# Reshaping a nanobody against a MerR family regulator

The starting design is a 118-residue nanobody that sits against helices, loops and strands of its target, a MerR family transcriptional regulator from Bacteroidota. Every structure and binding outcome here is computed rather than measured.

Target sequence: MEKHEYIPLETICHYHSVSDSFIFSLNEIDLIEISVIDERNCIPASQLTDLEKYVRLHRDLEINFEGIDVINHLVQRIQSMQHQMDLLEKRLELYEPKDR

Starting nanobody: EVQLQESGGGLVQAGGSLRLSCAASGSIPRISRMGWYRQAPGKQREVVAVITSRGRTKYVDSVKGRFTISRDNAKNTVYLQMNSLKPEDTAVYYCNVLYYSGEIRSEWGKGTLVTVSS

Predicted complex (target, then binder):
Amino acid sequence: MEKHEYIPLETICHYHSVSDSFIFSLNEIDLIEISVIDERNCIPASQLTDLEKYVRLHRDLEINFEGIDVINHLVQRIQSMQHQMDLLEKRLELYEPKDR
Amino acid sequence: EVQLQESGGGLVQAGGSLRLSCAASGSIPRISRMGWYRQAPGKQREVVAVITSRGRTKYVDSVKGRFTISRDNAKNTVYLQMNSLKPEDTAVYYCNVLYYSGEIRSEWGKGTLVTVSS
Repeated sequence: MEKHEYIPLETICHYHSVSDSFIFSLNEIDLIEISVIDERNCIPASQLTDLEKYVRLHRDLEINFEGIDVINHLVQRIQSMQHQMDLLEKRLELYEPKDR
Repeated sequence: EVQLQESGGGLVQAGGSLRLSCAASGSIPRISRMGWYRQAPGKQREVVAVITSRGRTKYVDSVKGRFTISRDNAKNTVYLQMNSLKPEDTAVYYCNVLYYSGEIRSEWGKGTLVTVSS
């Protein structure tokens, strides 16, 4: 079974009470992917968790699109730094093996 | 409304190359994702490659390493460089753009035929 399910844009906008202009703005900055499935504009179901976060940032915290973009970049940067730290820890373990 | 004009299709020998282009014209609002799709006889239309307004690309596995999508935002034009063509690549190729004009719309070109002979 294909694990990529798609949800029509109309359903997304209705469920989250957001305009399609909001969704398009997120797409313009690569935060949300919009695909054409059976002549319909759809969003992958795998992106719903991210979309819910963007909706909260915008609606509940009154953060504009520029702010959401910056927050996303900062989170990605932190995740990259954490990844680099994990790699360095593994390299250090090669030279400092633990014994009892 | 947005009008799409594809060009560059034709007949080519296996192993050959073609370059497709698709220009968007007319009343051109905010355009974001552009892409190429193809439909072989008796099959459903499938995505080949897409490119976002920020330049991120995605390809179907069968064309990775052989096809390259690019865009020129100043000309509202998307390109598909198709190298190492195989008979399986034979299809009508359509461009598609996603844009905003009061609502989210996607628009299809009329298609250009690519035939790859063995």

Numbering runs sequentially along each chain, without an antibody scheme. The nanobody's CDR1 and CDR3 loops gather around the target's F24, an aromatic residue on a helix, while basic side chains in CDR2 pair with the target's acidic D30, E33 and D69. Each variant is compared with its parent, the best design so far, and all replacements are in the nanobody.

## Y99F

Compared with the parent, does the Y99F variant have improved binding?

Prediction: No, binding is on a par. This CDR3 residue only grazes the target's F24 with either ring, so its hydroxyl seems to matter little. The parent stays.

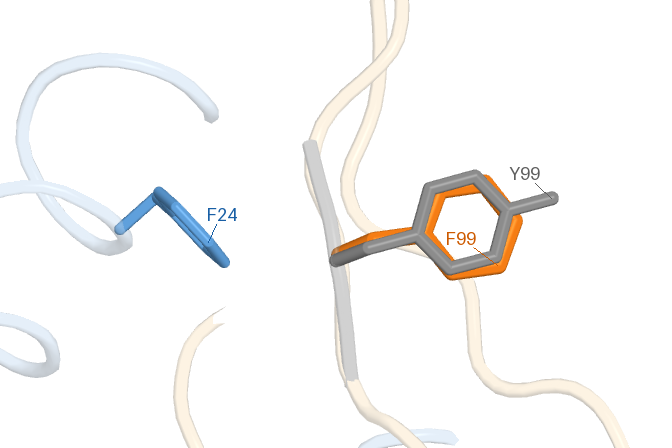
Y99F beside target F24, with the old side chain gray, the new one orange and the target residue blue. In every panel, a dashed line is a polar contact in that particular model; some don't hold up in repeat predictions, and the text doesn't count them.

## I104V

Can you say whether I104V raises binding?

Prediction: It does, and V104 is carried forward. In CDR3, valine keeps isoleucine's packing against target L9, D20 and F24 and its backbone hydrogen bond to D20. Contact with target I23 goes, as does the hydrogen bond from binder S53 to the target's E28 backbone. These losses don't explain the gain, though a smaller side chain may fit more easily.

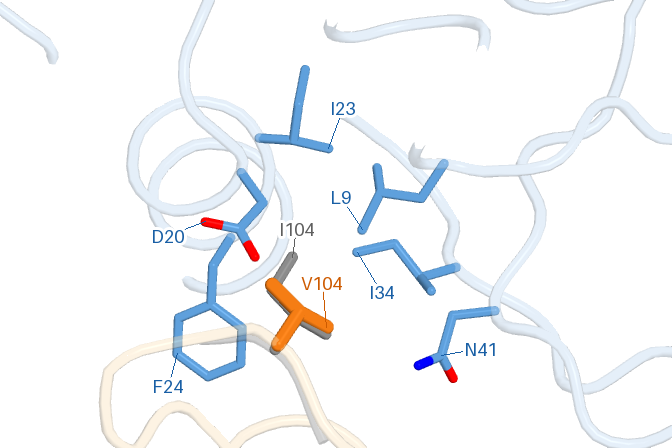
I104V among target L9, D20, I23 and F24.

## R54N

Does R54N favor binding or disfavor it?

Prediction: It strongly disfavors it, and R54 stays. This CDR2 arginine lies against target I29 and D30, hydrogen-bonds to the I29 backbone and forms a salt bridge with target D69. The variant cannot be placed reliably, perhaps because asparagine lacks both reach and charge.

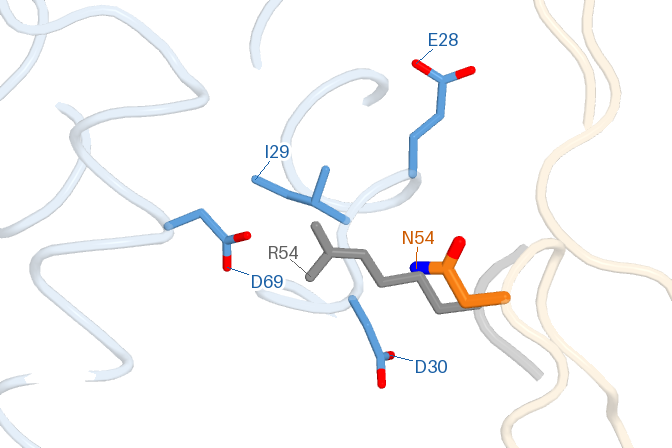
R54N near target I29, D30 and D69.

## L98N

If the L98N variant were built, would it beat the parent at binding?

Prediction: Probably not; it would fall far short. Binder L98, in CDR3, rests against target F24 and I34. A polar amide likely suits these oily neighbors poorly, and no dependable binding arrangement emerges. Leucine stays.

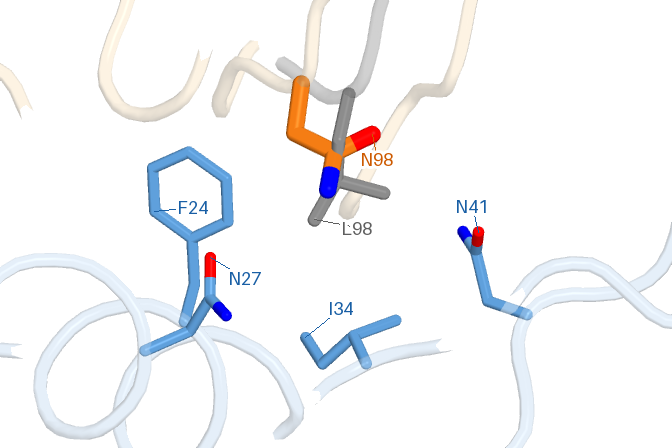
L98N beside target F24 and I34.

## R33G

Does R33G improve binding over the parent?

Prediction: No, binding declines sharply, so R33 remains. This CDR1 arginine hydrogen-bonds to the target's I34 backbone. Glycine has no side chain to reach across, which may be why the variant's placement becomes uncertain.

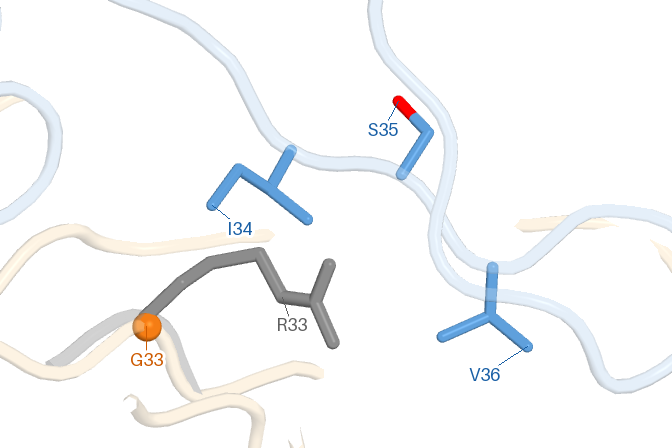
R33G laid onto the parent's pose, near target I34, S35 and V36.

## T52S and S106T

Would you say that T52S and S106T together raise binding?

Prediction: They don't; binding is about flat, and neither is kept. In CDR2, serine retains threonine's hydrogen bond to target D30 but loses the packing. In CDR3, S106T trades a hydrogen bond to target N41 for contact with target V36. Binder S53 also regains its bond to the target's E28 backbone. Gains and losses may cancel.

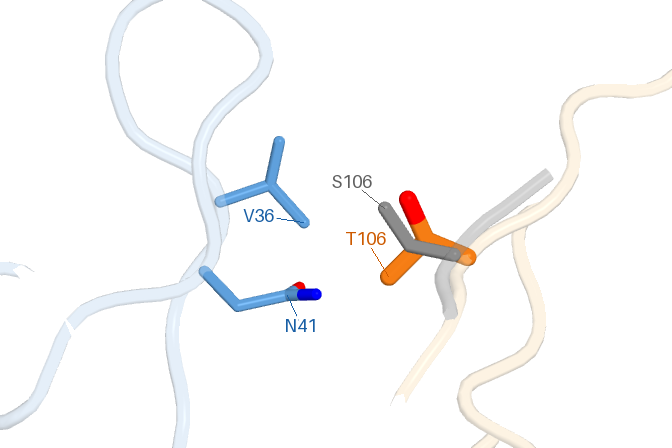
S106T beside target V36 and N41.

## L98M

Is binding favored or disfavored by L98M?

Prediction: It is heavily disfavored, and the parent stands. Methionine is hydrophobic too, yet no trustworthy pose results. The space beside target F24 and I34 may require leucine's branched shape as well as its oiliness.

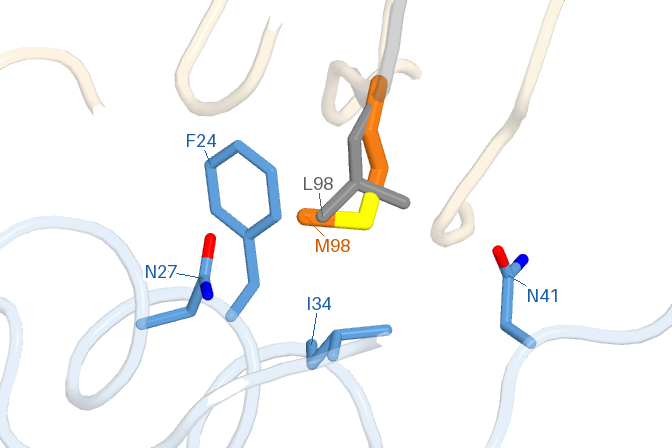
L98M beside target F24 and I34.

## V104L

Would a V104L variant outdo the parent at binding?

Prediction: Probably not; it would fall far behind, so valine stays. Leucine keeps valine's contacts with target L9, D20 and F24 and adds target N41, but binder L98 loses its packing against target F24. The larger side chain may disturb its neighbors' fit.

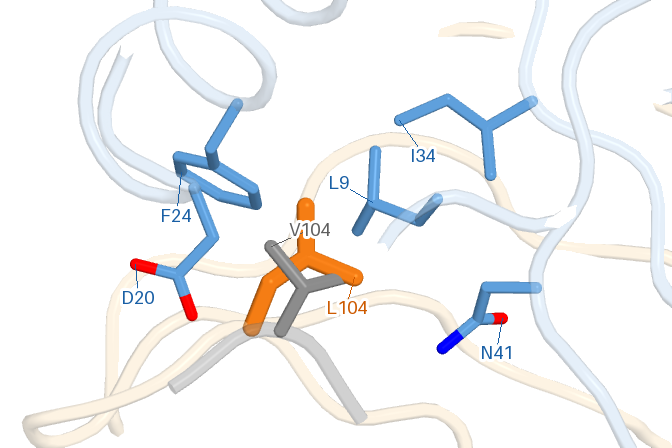
V104L among target L9, D20, F24 and N41.

## S53T and R54Q

Is binding improved over the parent with S53T and R54Q?

Prediction: No, it declines steeply, and both are dropped. Binder S53 only brushes target E28 and D30, whereas R54 engages target I29, D30 and D69. The variant has no reliable placement. Losing arginine is the likelier cause, given R54N, but this pair cannot separate the effects.

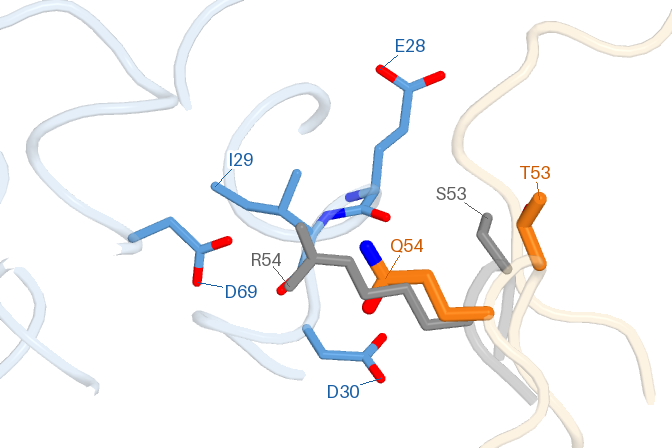
S53T and R54Q laid onto the parent's pose, near target E28, I29, D30 and D69.

## R54K and L98I

Can you tell whether R54K with L98I raises binding?

Prediction: It doesn't; it lowers it, and neither is kept. Lysine preserves arginine's packing and the salt bridge to target D69 but loses the hydrogen bond to the target's I29 backbone. Isoleucine still touches target I34 but exchanges target F24 for V36. Either loss could be responsible. Binder S53 gains a bond to the target's E28 backbone and binder V104 meets target N41, apparently without compensating.

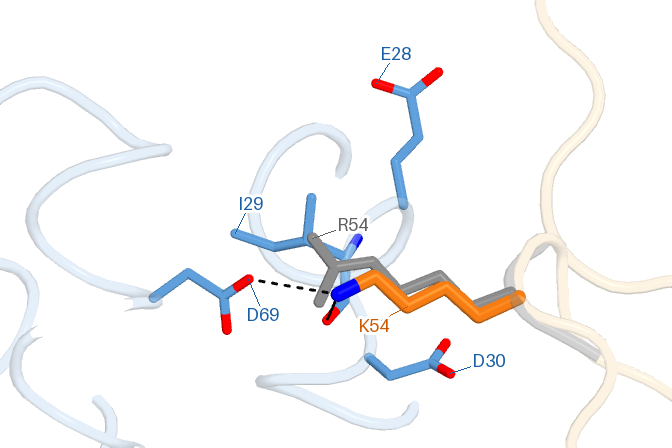
R54K near target I29, D30 and D69.

## S53K and K58R

Do S53K and K58R favor binding or disfavor it?

Prediction: They favor it, and both CDR2 replacements join V104 in the new parent. Where serine hardly reaches the target, lysine lies against target E28 and forms a salt bridge. Binder R58 keeps the bridge that K58 makes to target E33. The added charge pair plausibly helps on this acidic surface, though neither replacement is tested alone.

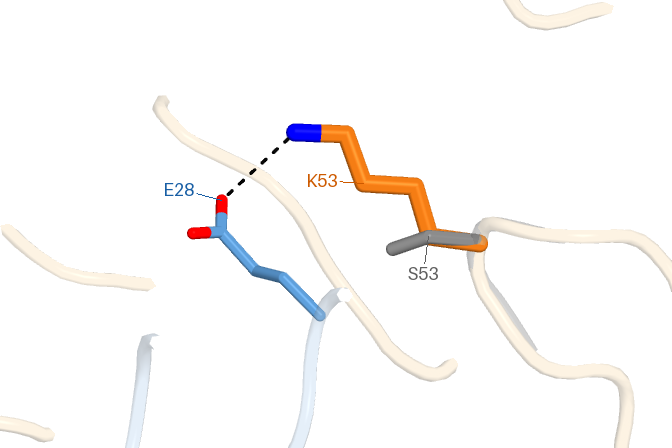
S53K beside target E28.

## R33M

Assuming R33M were built, would it bind better than the parent?

Prediction: Probably not; it would be far weaker, and R33 stays. Methionine is long but cannot donate arginine's hydrogen bond to the target's I34 backbone, and the pose becomes uncertain. Together with R33G, this suggests that arginine's polar, charged tip matters.

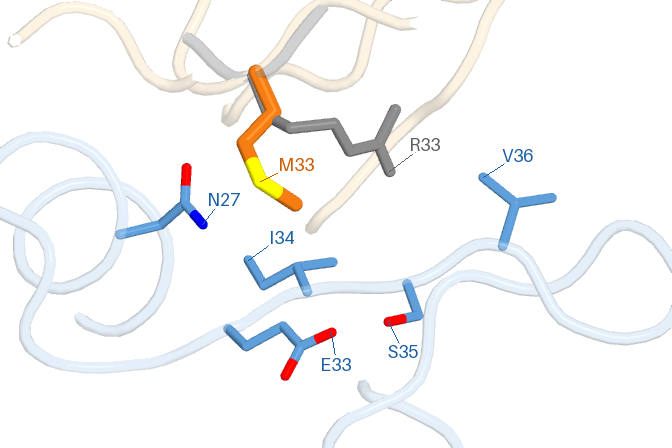
R33M laid onto the parent's pose, near target E33, I34 and S35.

## R54Y

Relative to the parent, does R54Y improve binding?

Prediction: No, binding declines greatly, so the parent remains. No convincing placement is found. Tyrosine offers bulk and a hydroxyl, but these apparently cannot replace arginine's salt bridge to target D69 and its fit along target I29 and D30.

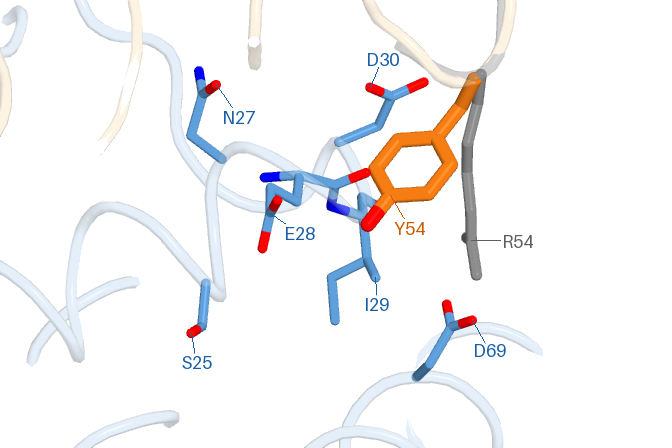
R54Y laid onto the parent's pose, near target I29, D30 and D69.

## R54E

Would you say R54E raises binding?

Prediction: It doesn't; it lowers it sharply and is discarded. Of arginine's contacts with target I29, D30 and D69, glutamate retains only packing against D30. Its negative charge is probably repelled by this acidic patch.

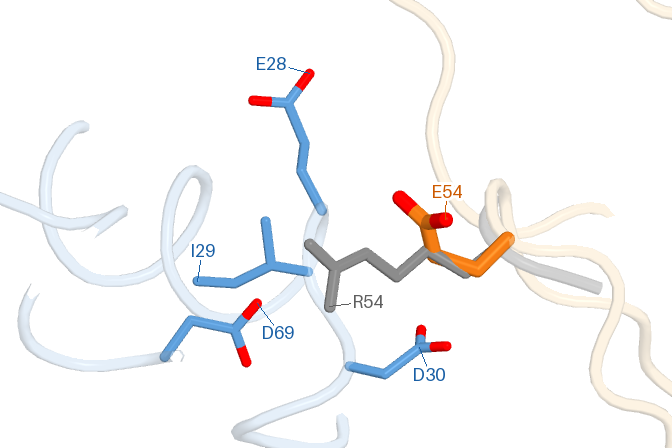
R54E near target I29, D30 and D69.

## Y99F on the current parent

With K53, R58 and V104 now in the binder, does Y99F favor binding or disfavor it?

Prediction: Neither, it seems. Both rings again only skim target F24, consistent with a peripheral role for the hydroxyl. Tyrosine stays.

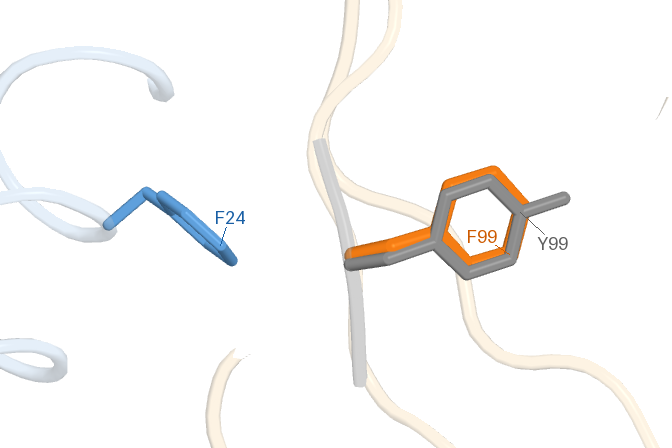
Y99F beside target F24.

## V104I and S106N

If built, would a variant with V104I and S106N beat the parent at binding?

Prediction: Probably not; it would fall short, and neither is kept. Isoleucine retains valine's contacts and adds a backbone hydrogen bond to target N41. Asparagine keeps serine's bond to target N41 and adds packing against target V36. These extra contacts don't explain the decline. It agrees with the earlier preference for valine, but S106N may contribute.

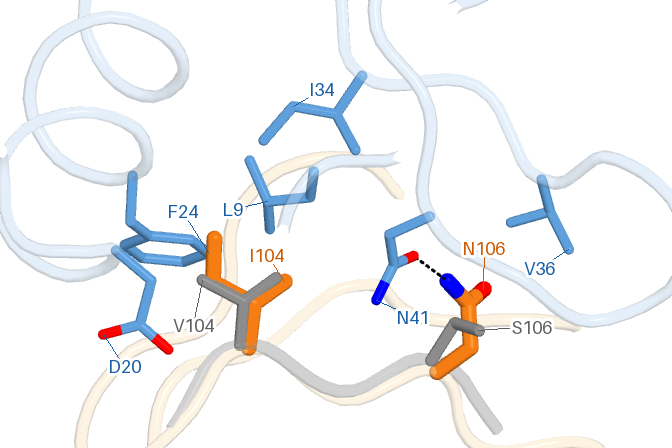
V104I and S106N among target L9, D20, F24, V36 and N41.

## S32V

Does the S32V variant show improved binding over the parent?

Prediction: No, binding declines sharply, and serine stays. In CDR1, S32 nestles against target F24 and hydrogen-bonds to target N27. Valine is bulkier and has no hydroxyl, either of which could explain why the variant cannot be placed with confidence.

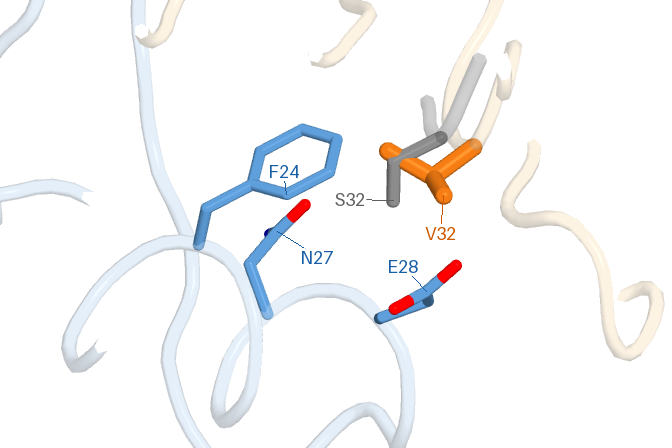
S32V beside target F24, N27 and E28.

## What this target wants from a binder

The best design carries S53K, K58R and I104V. It is predicted to bind far better than the start, with a confidently modelled interface.

Final nanobody: EVQLQESGGGLVQAGGSLRLSCAASGSIPRISRMGWYRQAPGKQREVVAVITKRGRTRYVDSVKGRFTISRDNAKNTVYLQMNSLKPEDTAVYYCNVLYYSGEVRSEWGKGTLVTVSS

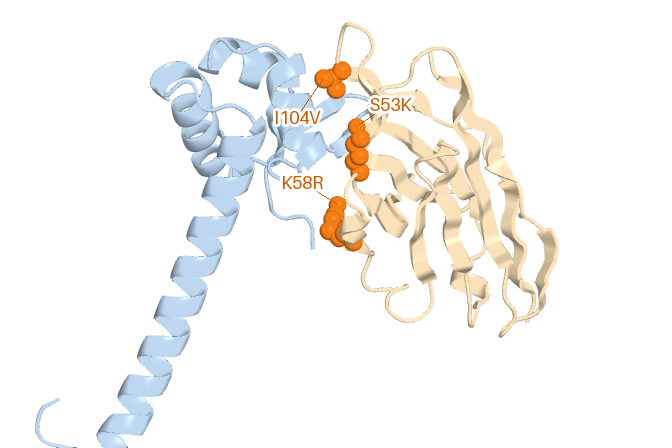
The final complex, with the target pale blue, the binder pale orange and side chains that differ from the start as orange spheres.

The predictions favor positive charge facing the target's acidic residues. Binder R30 and K53 pair with target E28, binder R56 with target D30, and binder R58 with target E33. Binder position 54 does best with arginine, which reaches both target D69 and the target's I29 backbone.

Around target F24, the predictions favor closely fitted packing from binder L98, Y100 and a compact V104. In CDR1, they favor small, polar S32 and long, hydrogen-bonding R33. Binder position 99 accepts either ring tried, and positions 52 and 106 tolerate the paired exchange of serine and threonine.

In the binder, the predictions argue against neutral or acidic residues at 54, asparagine or methionine at 98, extra bulk at 104, and removing the hydrogen-bonding groups at 32 or 33. They appear to reward the shape and charge of a side chain more than the number of neighbors it touches.